Student: How does this nanobody sit on its target, a WGR domain-containing protein from a Neisseriales bacterium?

Target: MIYMVNHQKQRFYWLSIQEDIFGQWCVVKVYGGLNNSHYREIWEACESRILASQRMFDIENVRRKRGYIYANTKTPEDYVLTPEIIN

Starting nanobody: QVQLQESGGGLVQSGGSLRLSCAASRNDIDWLDMGWYRQAPGNQRELVASIYSNGETYYVDSVKGRFTISRDIAENTVYLQMNSLNPEDTAVYYCKGFTIVRAKVYHYWGKGTQVTVSS

The predicted pose of the binder on its target:
């Protein structure tokens, strides 16, 4: 999992590799503003885990060139918080 | 759900100091990104400082060198030490929590604490 922020723009970019419900390896992309609840969640299917990993690092490299820096978190992947406000 | 409670706001003279606290409930802060935001009358809410779950910090230029964000994981509390205050720092200060779990985004806001800096 890769988590990046752009402090000047107040935006985040989150990347993970997960299998969808059909067993396809996907790059999961979550990105949006840090100051509001607007975000996009996109599942990009890939032919293999290796290709998903390569695709994820390509996306990461573009963001680094655009001024995103790493902001890694200890967010538990299995833990589901009770949402108070998600919009 | 996470509940955030700010304290430590008040009236202070220009050049003075205040320490804000944000106590979190129900969730440990070591898996949240935490931050302080402020809103002056007629302005949008703006970032002041952040402390990420890995302990790294960020400050906006207008407060760099004067403000220090820190946390105490054992007390589940985030702090903002504000030194060399000036009237332009007058605002309501909000504590914020942020996390992403299984591709879902969660935001948590405190109710705010007023900071007033007199000239």
């Amino acid at each position: 999992m890769i988590y990046m922020v752009n402090h000047q723009k107040q935006r985040f970019y989150w990347l993970s590799i997960q299998e969808d419900i059909f067993g396809q390896w996907c790059v999961v992309k979550v990105y949006g503003g840090l100051n509001n609840s607007h975000y996009r969640e996109i599942w990009e299917a890939c032919e293999s885990r290796i290709l998903a990993s390569q695709r994820m690092f390509d996306i990461e490299n573009v963001r680094r060139k655009r001024g995103y820096i790493y902001a890694n978190t200890k967010t538990p992947e299995d833990y589901v918080l009770t949402p108070e406000i998600i919009n | 759900q996470v509940q955030l409670q700010e304290s430590g706001g008040g009236l202070v003279q220009s050049g003075g100091s205040l320490r804000l606290s944000c106590a979190a409930s129900r969730n440990d802060i070591d898996w949240l990104d935490m931050g302080w935001y402020r809103q002056a009358p007629g302005n949008q809410r703006e970032l002041v400082a952040s402390i990420y779950s890995n302990g790294e910090t960020y400050y906006v230029d207008s407060v760099k060198g004067r403000f220090t964000i820190s946390r105490d994981i054992a007390e589940n509390t985030v702090y903002l030490q504000m030194n060399s205050l000036n009237p332009e720092d007058t605002a309501v200060y909000y504590c914020k929590g942020f996390t992403i779990v299984r591709a879902k985004v969660y935001h948590y806001w405190g109710k705010g604490t007023q900071v007033t800096v007199s000239s």

Tutor: The structures and binding effects here all come from computation rather than experiment. Numbering is sequential along each chain, not by an antibody scheme. The binder's CDR3 lies across target strands bearing Tyr3, Phe12, Trp14, Tyr39 and Glu41. CDR2 meets target His7 and the loop around Ala71, while CDR1 reaches Tyr3 and the target's tail. Each mutant is compared with the parent sequence, meaning the best design so far.

Student: Binder Ala103 rests against target Trp14 and Glu41. Does A103Y damage binding?

Tutor: It does; predicted binding suffers. No reliable pose emerges, so the cause is unclear.

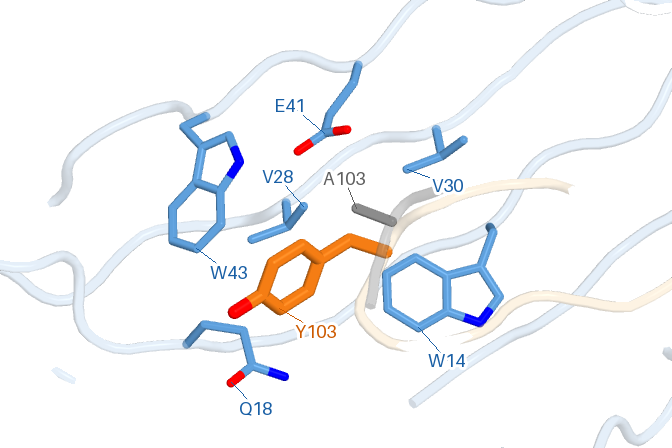
A103Y near target Trp14 and Glu41, with the old side chain gray, the new one orange and target residues blue. In every panel, a dashed line is a polar contact in that particular model; the text counts only contacts that most of the models share.

Student: Ser53 in CDR2 touches target Thr73 and hydrogen-bonds to the Lys74 backbone. How does S53Y compare with the parent?

Tutor: It is predicted to bind worse. Its placement is uncertain, but a large ring may not fit so near the target's backbone.

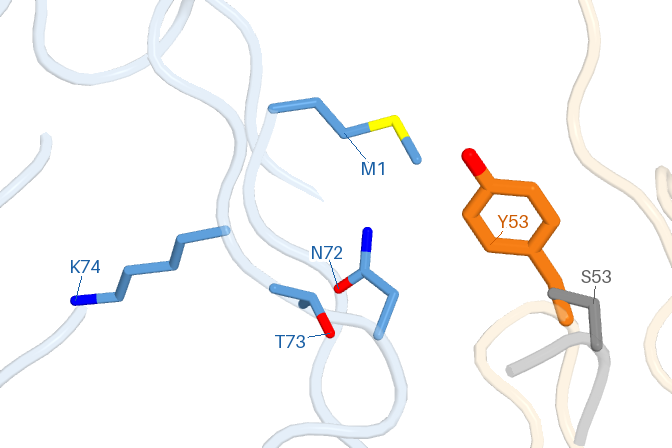
S53Y beside target Asn72, Thr73 and Lys74.

Student: Now pair S53Y with I100T, where the isoleucine contacts target Tyr3, Phe12 and Trp14. Favourable or unfavourable?

Tutor: Strongly unfavourable in the prediction, with no dependable pose. The drop exceeds that of S53Y alone, suggesting that small, polar threonine suits this aromatic patch poorly.

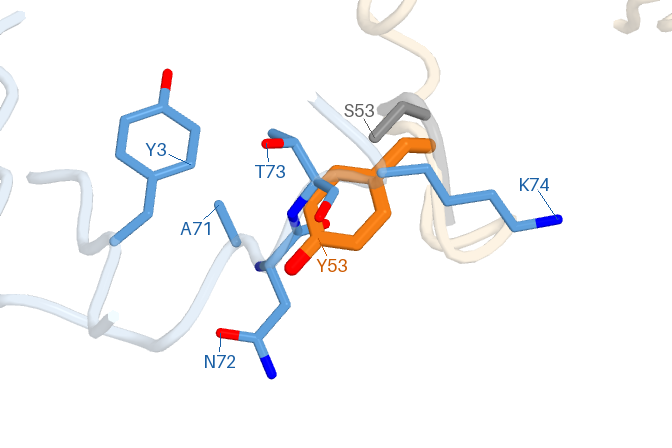
S53Y near target Ala71 to Lys74, with the mutant laid onto the parent's pose.

Student: Tyr106 in CDR3 leans on target Ile86. Does Y106G make the binder less sticky?

Tutor: Yes, it is expected to be less sticky. The pose is unresolved, though glycine may both forfeit that packing and loosen the loop.

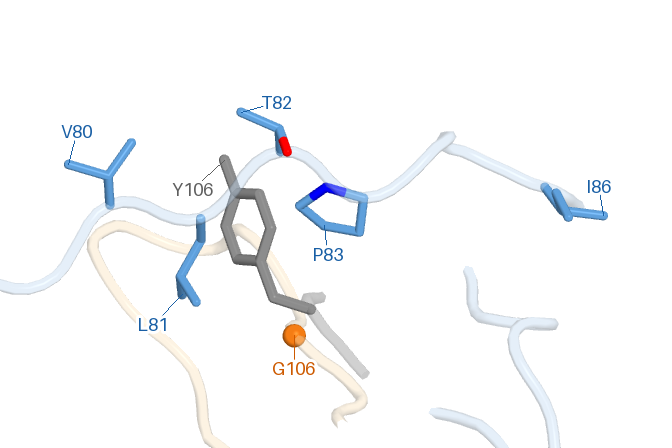
Y106G near target Leu81, Pro83 and Ile86.

Student: Would I100L alone, against target Tyr3, Phe12 and Trp14, hurt binding?

Tutor: Yes, it's predicted to hurt, and the model cannot place it securely. Leucine is similarly hydrophobic, so branching may matter.

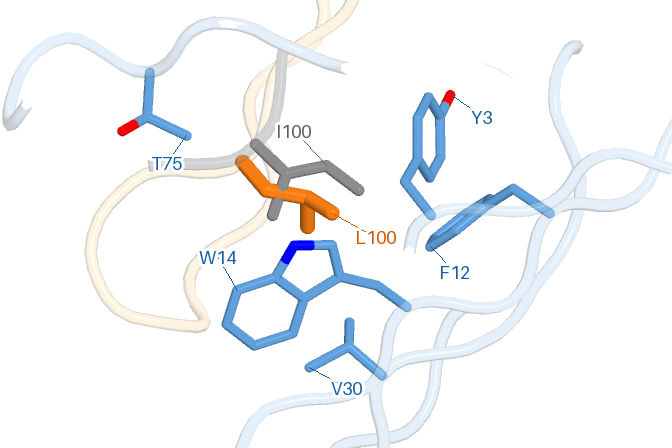
I100L among target Tyr3, Phe12 and Trp14.

Student: Phe98 in CDR3 nestles against target Tyr3, Phe12 and Leu34. True or false: F98A costs binding.

Tutor: True, much of the predicted binding is lost. There is no trustworthy pose, but a methyl group probably cannot fill the ring's space.

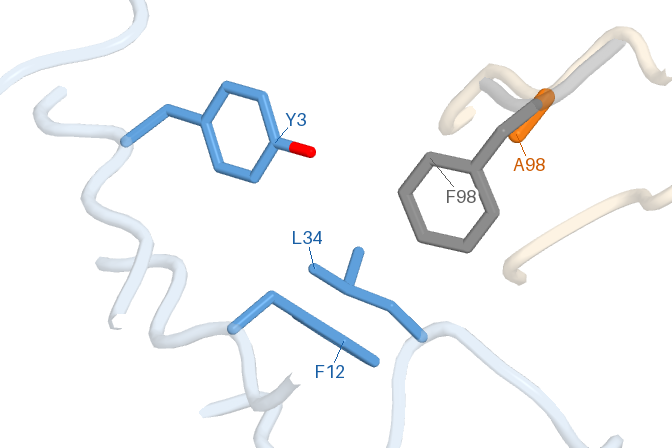
F98A at target Tyr3, Phe12 and Leu34, with the mutant laid onto the parent's pose.

Student: Binder Asp33 hydrogen-bonds to target Tyr3, and binder Val105 touches target Phe12 and Tyr39. Do D33Q and V105P together damage binding?

Tutor: They don't; predicted binding improves, and this becomes the parent sequence. Both new residues keep those partners, while binder Ala103 loses target Glu41. Proline might stiffen CDR3, or neutral glutamine might be easier to bury, but neither mutation can be credited separately.

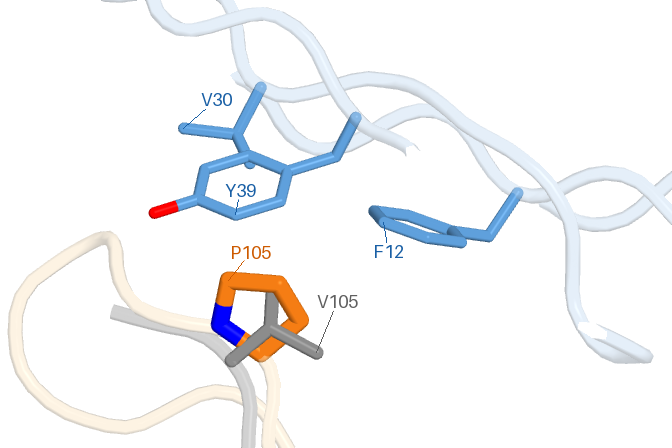
V105P against target Phe12, Val30 and Tyr39.

Student: Tyr58 in CDR2 lies against target His7. How does Y58G compare?

Tutor: It is modelled to bind far worse, without a settled pose. Presumably that ring contact helps anchor CDR2.

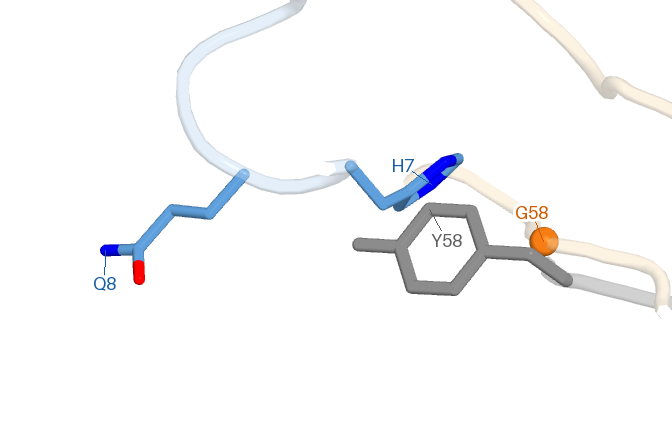
Y58G beside target His7 and Gln8.

Student: In this parent, binder Ala103 touches only target Trp14. Is A103Y favourable or unfavourable here?

Tutor: Favourable, by prediction, and it is carried forward. The tyrosine spreads over target Trp14, Val28, Val30, Glu41 and Trp43, although binder Lys104 loses its salt bridge to Glu41 and binder His107 leaves target Ser37. The ring seems to cover surface that alanine left bare. Since the same mutation hurt earlier, its benefit apparently depends on D33Q, V105P or both.

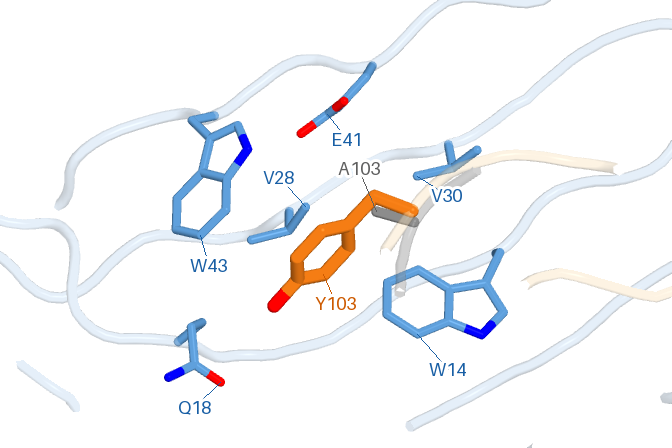
A103Y among target Trp14, Val28, Val30, Glu41 and Trp43.

Student: Binder Phe98 still meets target Tyr3, Phe12 and Leu34, and binder Val101 meets target Pro76 and Ile86. Is F98Y with V101I less sticky?

Tutor: Yes, far less in the model, which finds no convincing pose. A buried hydroxyl could be costly, but the larger isoleucine could also be responsible.

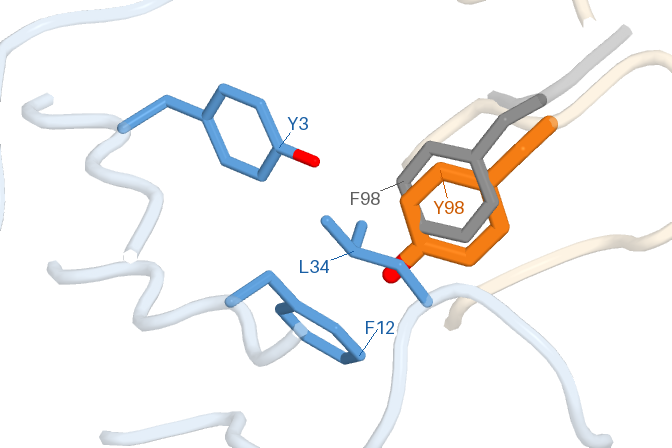
F98Y at target Tyr3, Phe12 and Leu34.

Student: Binder Thr99 grazes target Pro76, next to binder Ile100 on its aromatic patch. Would T99K with I100Y hurt?

Tutor: Yes, it's predicted to hurt badly. Lys99 finds no lasting partner, and Tyr100 keeps target Trp14 but trades Tyr3 and Phe12 for Met1. The binder shifts, gaining CDR3 contacts elsewhere while CDR1 loses target Lys74 and Glu84. Tyrosine may be too bulky, though the mutations' effects can't be separated.

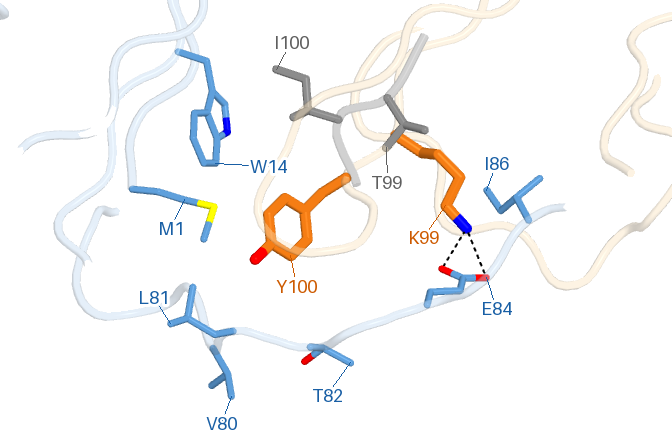
T99K and I100Y near target Met1, Trp14, Leu81 and Ile86.

Student: Binder Lys104 now just brushes target Tyr39. True or false: K104R costs binding.

Tutor: False; predicted binding is about the same, and the parent stays. Arginine brushes Tyr39 too, probably a conservative swap at a lightly engaged position. Elsewhere, binder Asp30 loses its salt bridge to target Lys74 without evident cost.

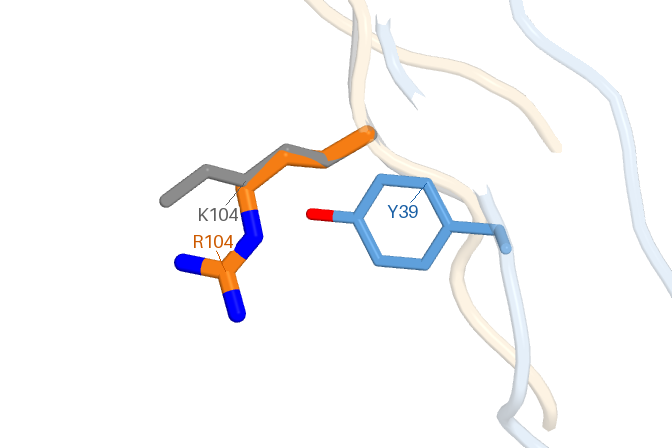
K104R beside target Tyr39.

Student: Tyr52 in CDR2 hydrogen-bonds to target His7 and packs against it and Ala71. Does Y52R damage binding?

Tutor: It does; predicted binding suffers greatly. The pose is uncertain, but a flexible, charged chain is probably a poor substitute for a flat ring with a hydroxyl.

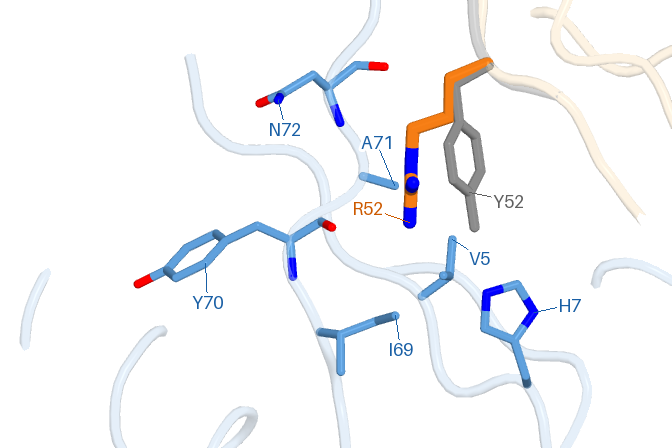
Y52R near target Val5, His7 and Ala71, with the mutant laid onto the parent's pose.

Student: His107 in CDR3 touches target Leu34 and hydrogen-bonds to the Asn36 backbone. How does H107L compare?

Tutor: It is expected to bind worse. Leucine rests on target Asn35 and Asn36 but cannot make that hydrogen bond, which new contacts elsewhere with Asn35 and Leu81 apparently don't replace.

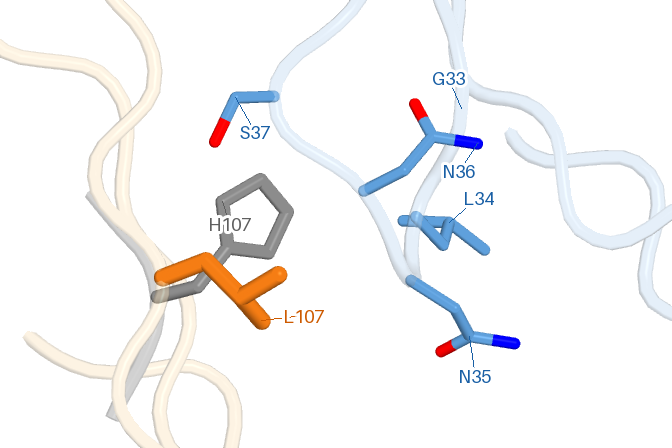
H107L along the target loop from Gly33 to Ser37.

Student: Binder Lys96 hydrogen-bonds to the backbone of target Leu34. Is K96F favourable or unfavourable?

Tutor: Very unfavourable, as computed. Phenylalanine makes no persistent contact, although other binder residues gain some with target Gly33 and Asn35. This loop's backbone seems to need a hydrogen-bond donor.

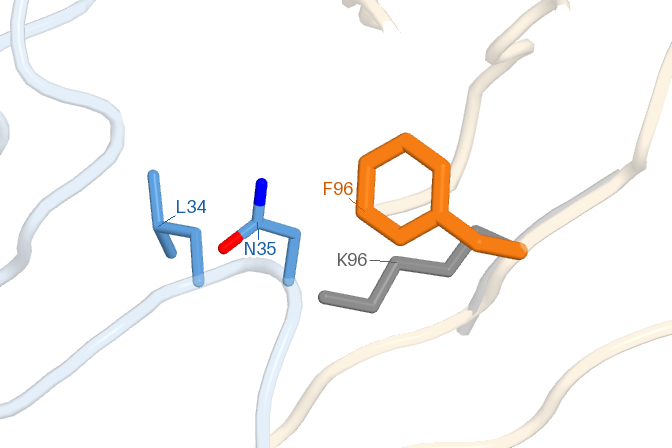
K96F near target Leu34 and Asn35.

Student: Binder Ile100 still contacts target Tyr3, Phe12 and Trp14. Does I100L make this parent less sticky?

Tutor: Yes, predicted stickiness falls sharply. Leucine keeps the same partners, while binder Tyr106 loses target Ile86. Those contacts hardly explain so large a drop; isoleucine's branching may fit better or steady the loop.

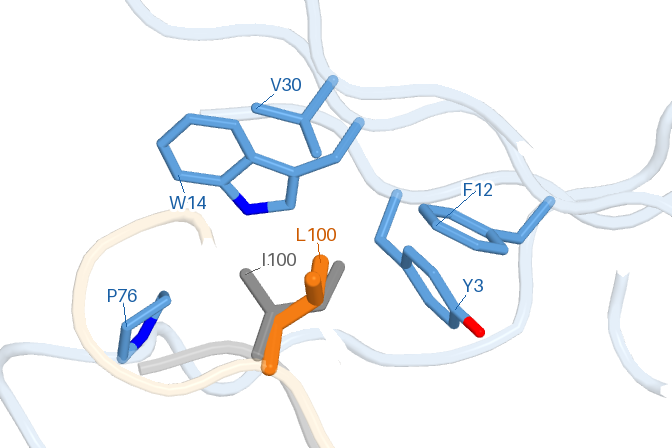
I100L against target Tyr3, Phe12 and Trp14.

Student: Binder Tyr103 covers target Trp14, Val28, Val30, Glu41 and Trp43. Would Y103G hurt?

Tutor: Yes, it's predicted to hurt a great deal. Glycine only skims the surface, and binder His107 regaining target Ser37 doesn't compensate. In this parent, the ring's broad packing appears important.

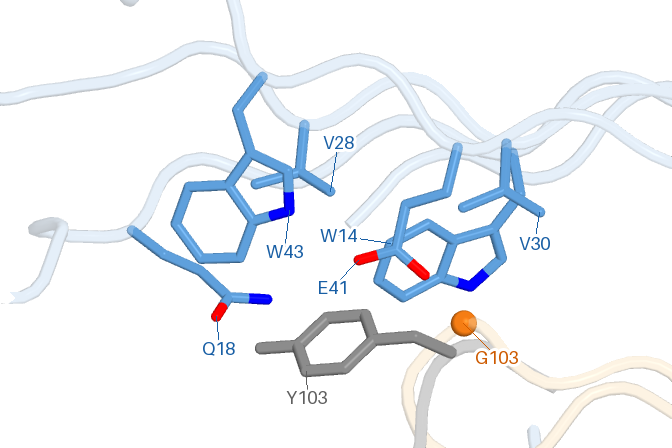
Y103G over target Trp14, Val28, Val30, Glu41 and Trp43.

Student: Trp31 in CDR1 lies against target Lys74 and Tyr79. True or false: W31F costs binding.

Tutor: False; predicted binding improves greatly, and the mutation is kept. Phe31 itself has no stable target contact, but the binder shifts. Its Leu32 reaches target Tyr3, its Gln33 reaches Leu34, and its Ser53 forms a backbone-to-backbone hydrogen bond with Ala71. Contacts with target Gln10, Lys74 and Glu84 are lost. Perhaps tryptophan held the binder away from a better seating.

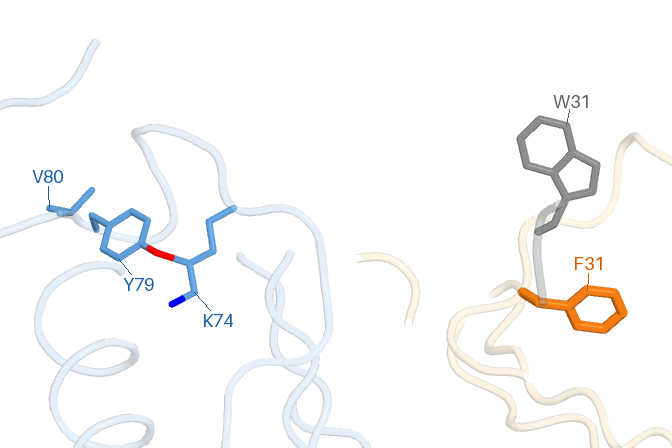
W31F near target Lys74, Tyr79 and Val80.

Student: Which design is best overall?

Tutor: That last mutant, carrying W31F, D33Q, A103Y and V105P. It has a confidently modelled interface and is predicted to bind far better than the start.

Final nanobody: QVQLQESGGGLVQSGGSLRLSCAASRNDIDFLQMGWYRQAPGNQRELVASIYSNGETYYVDSVKGRFTISRDIAENTVYLQMNSLNPEDTAVYYCKGFTIVRYKPYHYWGKGTQVTVSS

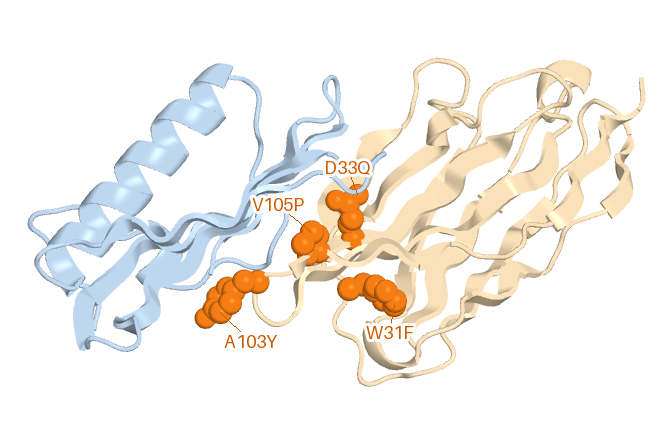
The final complex, with the target pale blue, the binder pale orange and side chains that differ from the start as orange spheres.

Student: So what does this target want from a binder?

Tutor: The predictions favor shape-matched hydrophobic side chains on its aromatic strands: binder Phe98 against target Tyr3, Phe12 and Leu34, and Ile100 against target Phe12 and Trp14. With Gln33 and Pro105 in place, they also favor tyrosine at binder position 103, over target Trp14, Val28 and Trp43.

Around that core, they favor binder Tyr52 and Tyr58 at target His7, small Ser53 beside target Ala71, and hydrogen bonds from binder Lys96 and His107 to the backbone of target Leu34 and Asn36. Binder position 31 does better with phenylalanine than tryptophan, and 104 tolerated arginine.

Avoid stripping the anchoring rings, replacing those hydrogen-bonding side chains with hydrophobic ones, or treating leucine as equivalent to Ile100. Judge each mutation in its own parent, because the same change can lower predicted binding in one and raise it in another.